Shaping a minibinder against a Nocardia nuclear transport factor 2 family protein

A tryptophan stood out on the target, a nuclear transport factor 2 family protein from Nocardia. Its broad ring lay among acidic residues, beside a strand with backbone available for pairing. The starting design, a 94-residue minibinder, set a helix against that ring and a strand along that edge.

Target sequence: MTIDDIVYVWICARLDADGGPVVDLFQSDPWEGDDGDGIVGRTIESWWESLSFDGITPAEPGALVDITAVDDLLRVCGYQRLNDWITRTGRSGQTVHSADGQIRIEDIR

Starting binder sequence: SNPTETFTVQLRNRKNPKLQDTVWVTVDPKKGKVVEAEGKKGEEVKDVLEELLKEKGLSKSPEKMSKEEKKELMKKILKALPGFNEITLMLLPN

Co-folded model of the target and the binder:
Amino acid sequence: MTIDDIVYVWICARLDADGGPVVDLFQSDPWEGDDGDGIVGRTIESWWESLSFDGITPAEPGALVDITAVDDLLRVCGYQRLNDWITRTGRSGQTVHSADGQIRIEDIR
Amino acid sequence: SNPTETFTVQLRNRKNPKLQDTVWVTVDPKKGKVVEAEGKKGEEVKDVLEELLKEKGLSKSPEKMSKEEKKELMKKILKALPGFNEITLMLLPN
């Protein structure tokens, strides 16, 4: 069951973007199923915030930002990822990683 | 050419995280037709959406659907695809 003080987000990470890695979060509007199975559907509403890797030190000099670095960034910013990353090629040829997430309102910076 | 709208449907199974699909849907909102539905379940999503658009009238754009209409669409997609039990609908803003 969700708690009342949660903001739900959709996480969109593009790590191979021309201007460097981009992590965009969009506010999502969840709904629960009729059978008490928790959240079964979500609509993605509007841009919520973008996360910056500033202050995140790569494990090695020159190391590429990978999906585990996104999980570290999410955690540092107060977000919890709720399901597995879906990885696909976007229509412009960029790799897109997406997942659902949440943040407690008290943890919003 | 007519203006089109593109949105994404992501499908998951709560019990089997490896079961997932992403369908890119392109719609001509003036005609109420699906121009393209790219993904493993593209034809099924296309069929459901076109049936719903006929039910609501051909001039109704997916972008202009109410929250309840979007929920109805998502429920119909899940019903047509019994291997999936979670759905996310991303409608790109204009």

Every structure here, like every gain, loss or tie, was a computational estimate rather than a measurement. Each round began from the best binder so far, called the working design.

With Gln20Lys/Ile87Met, the binder was predicted to bind less strongly. Binder Gln20 had rested against target Ile86, whereas lysine found no lasting partner. Met87 kept the backbone hydrogen bonds to target Val40 and Arg42, but binder Gln10 lost its hydrogen bonds to the target. The cost could not be assigned to either substitution, and the starting design stayed.

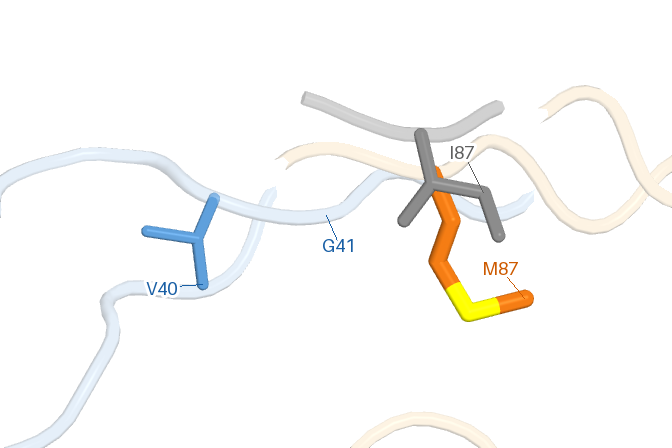
Ile87Met is shown with the old side chain in gray, the new one in orange, and target Val40 and Gly41 in blue. The close-ups each come from a single predicted structure, whose polar contacts are dashed; some don't hold up in repeat predictions, and the text doesn't count them.

Modelling Ile87His alone suggested far poorer binding. The backbone still paired with target Val40 and Arg42, so the contacts did not explain the drop. Isoleucine is hydrophobic and branches next to the backbone, which suits a strand, and losing that shape may have hurt with both histidine and methionine.

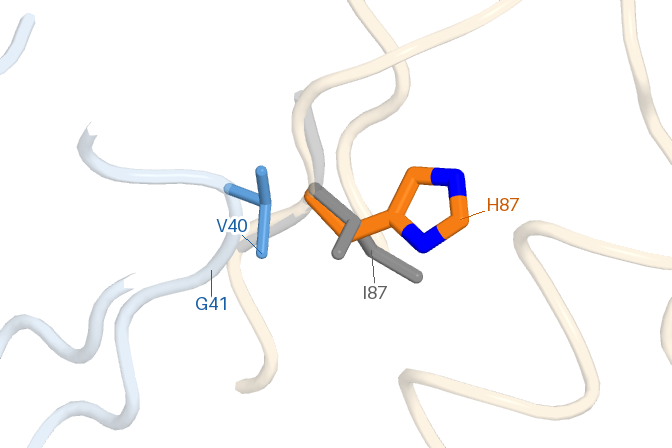
Ile87His appears beside target Val40 and Gly41.

Following Lys67Gln/Leu89Phe, the binder was expected to bind about as strongly as before. Position 67, in the binder's second helix, traded a salt bridge with target Asp29 for hydrogen bonds to target Thr43 and Glu45. In the fourth strand, Phe89 kept the backbone pairing but lost leucine's contact with target Thr43. Ties were not carried forward.

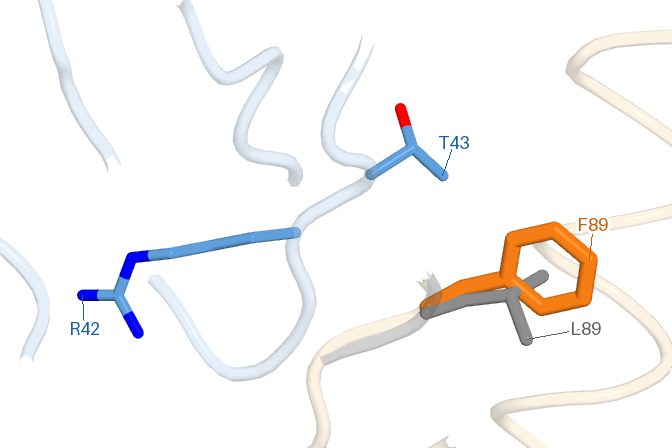
Leu89Phe appears beside target Arg42 and Thr43.

The Glu36Arg/Leu89Pro variant's predicted affinity fell sharply, and the binder could not be placed reliably on the target. Binder Glu36 had formed a salt bridge with target Arg91, which arginine would tend to repel. Proline lacks the amide hydrogen needed to preserve Leu89's pairing with target Arg42 and Ile44. Either could have done the damage.

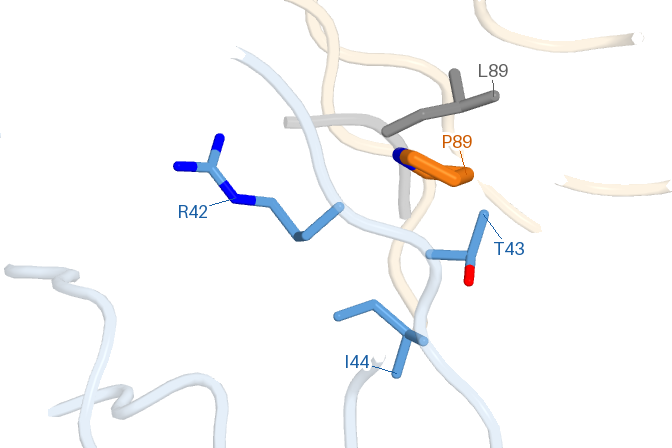
Leu89Pro is shown with target Arg42, Thr43 and Ile44.

Next came Gln10Ile/Trp24Tyr, and computed affinity improved. In the binder's first strand, Gln10 had hydrogen bonded to target Trp10 and Ser98, while isoleucine leaned on target Arg88. On the second strand, Trp24 had covered target Arg88 and Arg91, and the smaller tyrosine kept only Arg91. An arginine's carbon stem offers a nonpolar surface, which may have suited isoleucine, but neither substitution was isolated. Both entered the working design.

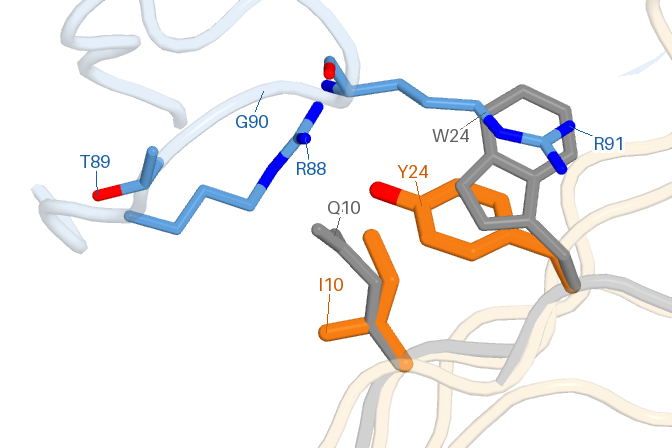
Gln10Ile/Trp24Tyr is shown near target Arg88, Thr89, Gly90 and Arg91, with the old binder laid onto the new pose.

Given Lys31Thr, the binder was predicted to bind more strongly. Neither residue at this loop position made lasting contact with the target, so the interface offered no explanation. Thr31 joined the working design.

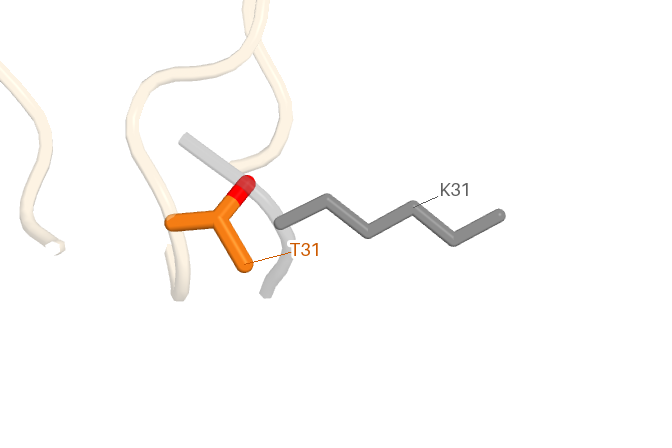
Lys31Thr is shown with no target residue close enough to draw.

Evaluating Glu51Lys suggested essentially unchanged binding in the model. This position in the binder's first helix engaged no target residue steadily before or after, which probably explained why reversing its charge mattered so little.

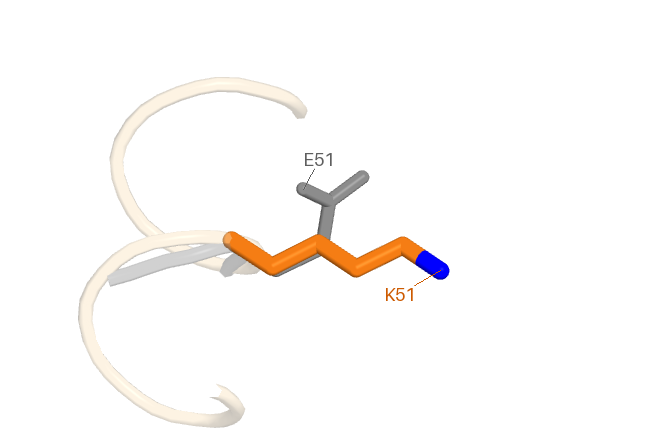
Glu51Lys is shown with no target residue within drawing range.

After Leu92Thr, predicted binding was about as strong as before. Leu92, in the binder's terminal loop, had lain against target Glu45 and Ser46, and the shorter threonine only grazed that stretch. Close packing there seemed dispensable, though leucine stayed.

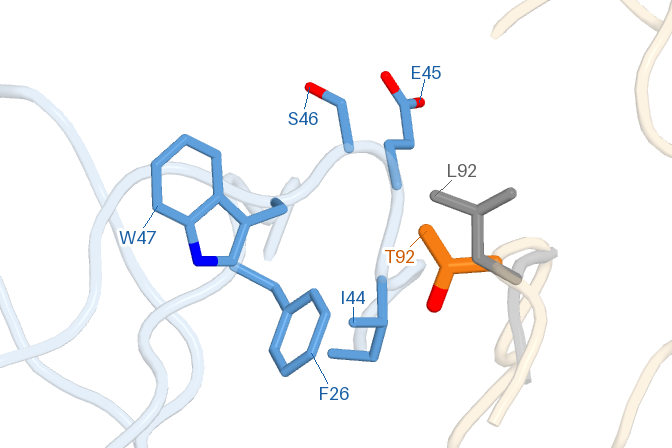
Leu92Thr appears among target Phe26, Ile44, Glu45, Ser46 and Trp47.

The Arg12Leu/Lys40Glu variant's computed affinity increased. In the binder's first strand, leucine took over arginine's contact with target Ile86, plausibly a better match for that hydrocarbon side chain. Binder Arg14 meanwhile gained contact with target Asn83 and a hydrogen bond to the backbone of target Asp84. Binder loop position 40 had no steady partner in either form, though an indirect contribution remained possible. The working design took both substitutions.

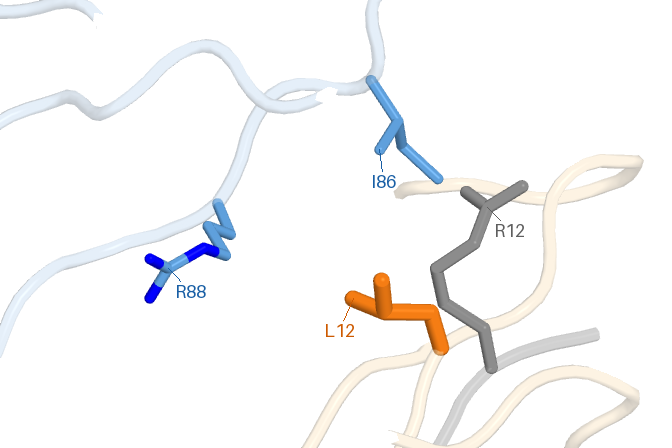
Arg12Leu appears beside target Ile86 and Arg88.

Met74Gly/Leu92Glu followed, and predicted affinity worsened. Met74, in the binder's second helix, had nestled against target Trp31 and Arg42, whereas glycine hardly reached the tryptophan. Glu92 gave up leucine's contacts with target Phe26, Ile44, Glu45 and Ser46, and neighboring binder Leu91 lost its backbone pairing. Stripping nonpolar surface from either place could have accounted for the decline.

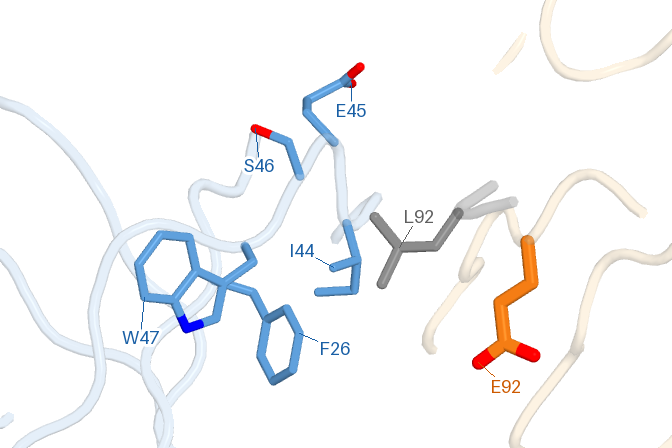
Leu92Glu appears among target Phe26, Ile44, Glu45, Ser46 and Trp47.

With Ile10Tyr, the binder was expected to bind about as strongly. Tyrosine lay against target Arg88 as isoleucine had, although binder Gln20 lost a hydrogen bond to the backbone of target Thr89. The arginine apparently accepted either an aliphatic or an aromatic neighbor, and Ile10 remained.

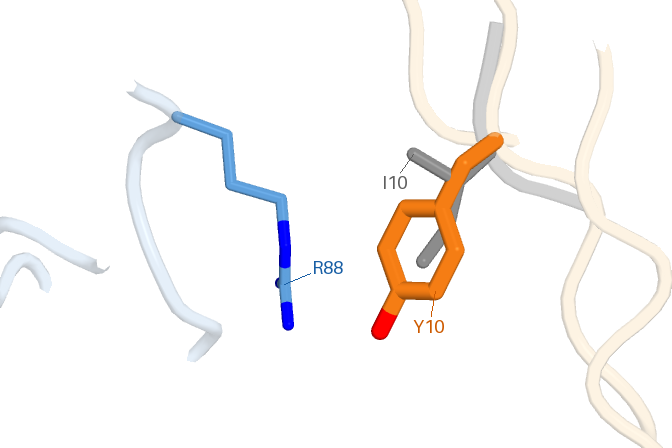
Ile10Tyr appears beside target Arg88.

Modelling Met74Phe suggested poorer binding. Phenylalanine still met target Trp31 and Arg42 and also reached target Gly41, so added contact did not mean a better fit. This round isolated position 74, where flexible methionine may have settled against the tryptophan in a way that a rigid ring could not.

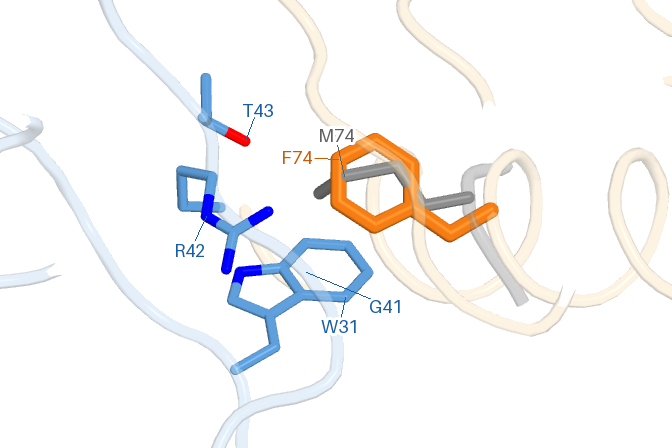
Met74Phe is shown with target Trp31, Gly41, Arg42 and Thr43.

Following Glu86Leu, computed binding stayed about level. Glu86, in the binder's fourth strand, had formed a salt bridge with target Arg42 while sitting near the like charge of target Asp100. Leucine kept contact with target Val40 and removed both the attraction and the repulsion, which may have roughly cancelled.

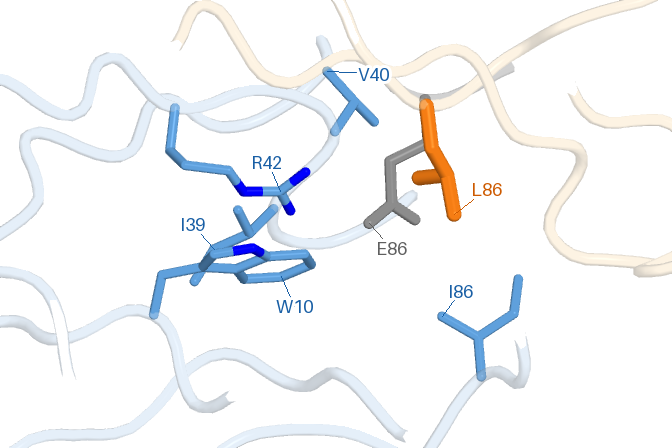
Glu86Leu appears among target Trp10, Ile39, Val40, Arg42 and Ile86.

The Lys70Arg/Leu89Ser variant's predicted affinity decreased. Lys70, on the binder's second helix, had made a salt bridge with target Glu45, but arginine only brushed that residue despite its equal charge. Ser89 preserved the backbone pairing, while binder Met74 and Leu91 lost some packing. A small polar residue may have supported its neighbors poorly, though the missing salt bridge was an equally plausible cause.

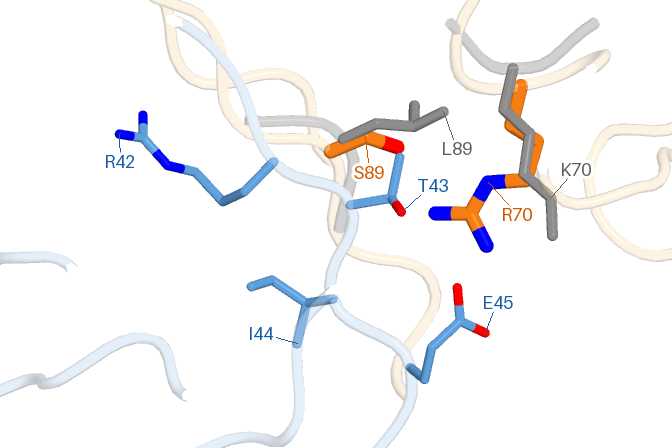
Lys70Arg/Leu89Ser is shown with target Arg42, Thr43, Ile44 and Glu45.

The next round brought Tyr24Asp/Leu91His, and modelled affinity was roughly maintained. Asp24 replaced tyrosine's packing against target Arg91 with a salt bridge. His91 kept the backbone bond to target Ile44 but lost leucine's contacts with target Thr43 and Glu45, as other binder residues closed on that threonine. Both substitutions may have been harmless, or one may have offset the other.

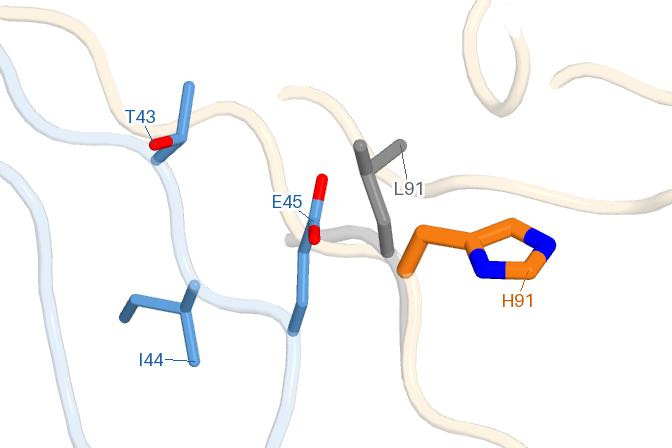
Leu91His appears beside target Thr43, Ile44 and Glu45.

Given Arg14Met/Lys75Arg, the binder was predicted to bind far less strongly. From a binder loop, Arg14 had touched target Asn83 and Ile86 and hydrogen bonded to the backbone of target Asp84, and methionine kept none of this. On the helix, Arg75 stayed against target Trp31 but lacked lysine's salt bridge with target Asp34. Polar anchors thus vanished in separate parts of the site, and their shares of the loss were unknown.

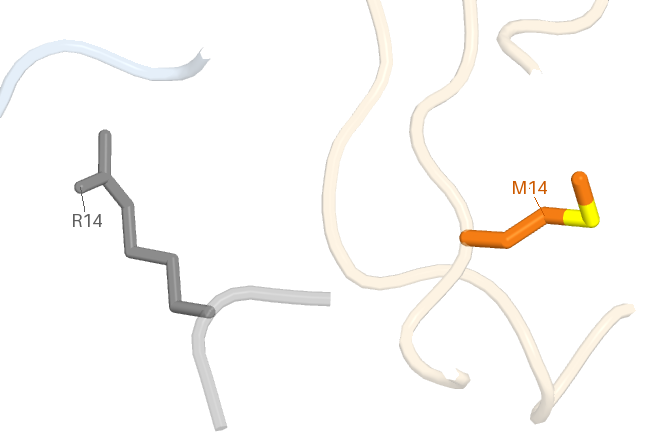
Arg14Met is shown with the old binder laid onto the new pose and no target residue close enough to draw.

Calculations on Leu78Ile/Leu89Val suggested poorer binding. Leu78, in the binder's second helix, had skimmed target Trp31 and Val40, and isoleucine lost even that. Val89 retained the backbone pairing with target Arg42 and Ile44. These small contact changes explained little, although branching nearer the backbone might have disturbed packing between the binder's helix and strand.

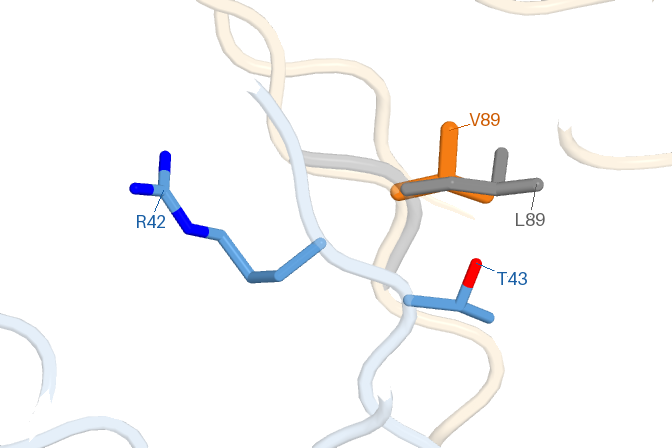
Leu89Val appears beside target Arg42 and Thr43.

After Lys67Glu/Met74Ile, the binder was expected to bind more weakly. Glu67 replaced the salt bridge to target Asp29 with a negative charge close to both that aspartate and target Glu45. Ile74 still met target Trp31 but no longer reached target Arg42. Repulsion and shorter reach were both reasonable explanations.

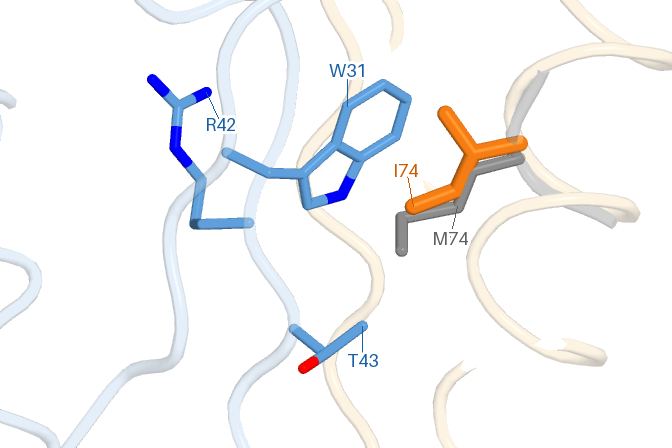
Met74Ile is shown with target Trp31, Arg42 and Thr43.

The Leu78Gln/Leu91Arg variant's computed affinity dropped steeply. Gln78 made no lasting target contact, and Arg91 lost both leucine's backbone bond to target Ile44 and its packing against target Thr43 and Glu45. The salt bridges from binder Lys67 to target Asp29 and from binder Lys70 to target Glu45 also broke, with Lys70 turning to Asp29. Together, the polar replacements seemed to unsettle both the helix and the end of the paired strand.

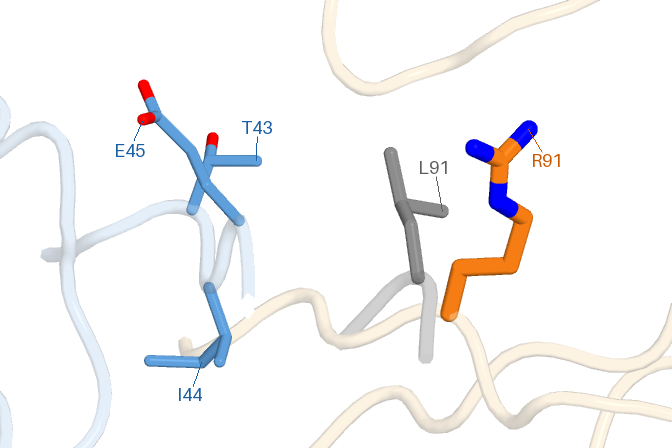
Leu91Arg appears beside target Thr43, Ile44 and Glu45.

The best design overall carried Gln10Ile/Arg12Leu/Trp24Tyr/Lys31Thr/Lys40Glu. It was predicted to bind far better than the starting binder, and its interface was modelled with confidence.

Final binder sequence: SNPTETFTVILLNRKNPKLQDTVYVTVDPKTGKVVEAEGEKGEEVKDVLEELLKEKGLSKSPEKMSKEEKKELMKKILKALPGFNEITLMLLPN

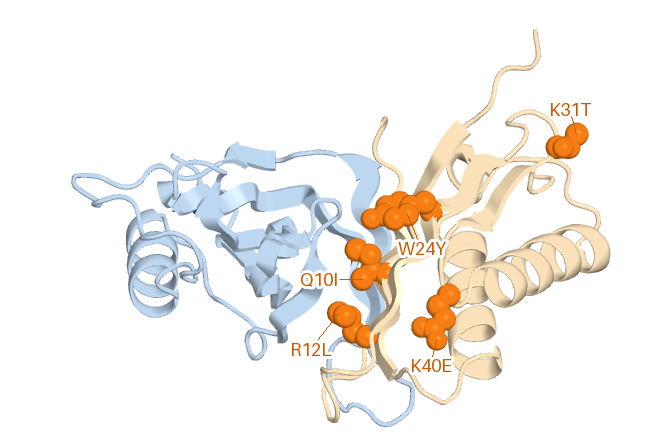
The whole final complex is shown with the target in pale blue, the binder in pale orange, and side chains that differ from the start as orange spheres.

The predictions favored a binder that extended the target's sheet, pairing the backbone of Ile87, Leu89 and Leu91 with target Val40, Arg42 and Ile44. Isoleucine fared best at binder position 87, and position 89 appeared to suit a large hydrophobic residue, leucine or phenylalanine. On the helix, they favored flexible Met74 against target Trp31, with Leu78 nearby and Lys67, Lys70 and Lys75 facing target Asp29, Glu45 and Asp34, respectively. Elsewhere, they favored nonpolar or aromatic contact from binder position 10 to target Arg88, leucine at 12 against target Ile86, and Arg14 reaching the target backbone. Binder positions 24, 86 and 92 allowed some variety.

The clearest things to avoid, according to the predictions, were histidine at binder position 87 and phenylalanine at 74, each tested alone. Paired substitutions argued less firmly against proline or small residues at 89, shorter side chains at 74, an acid at 67, arginine at 70, 75 or 91, and the replacement of Arg14 or Leu78.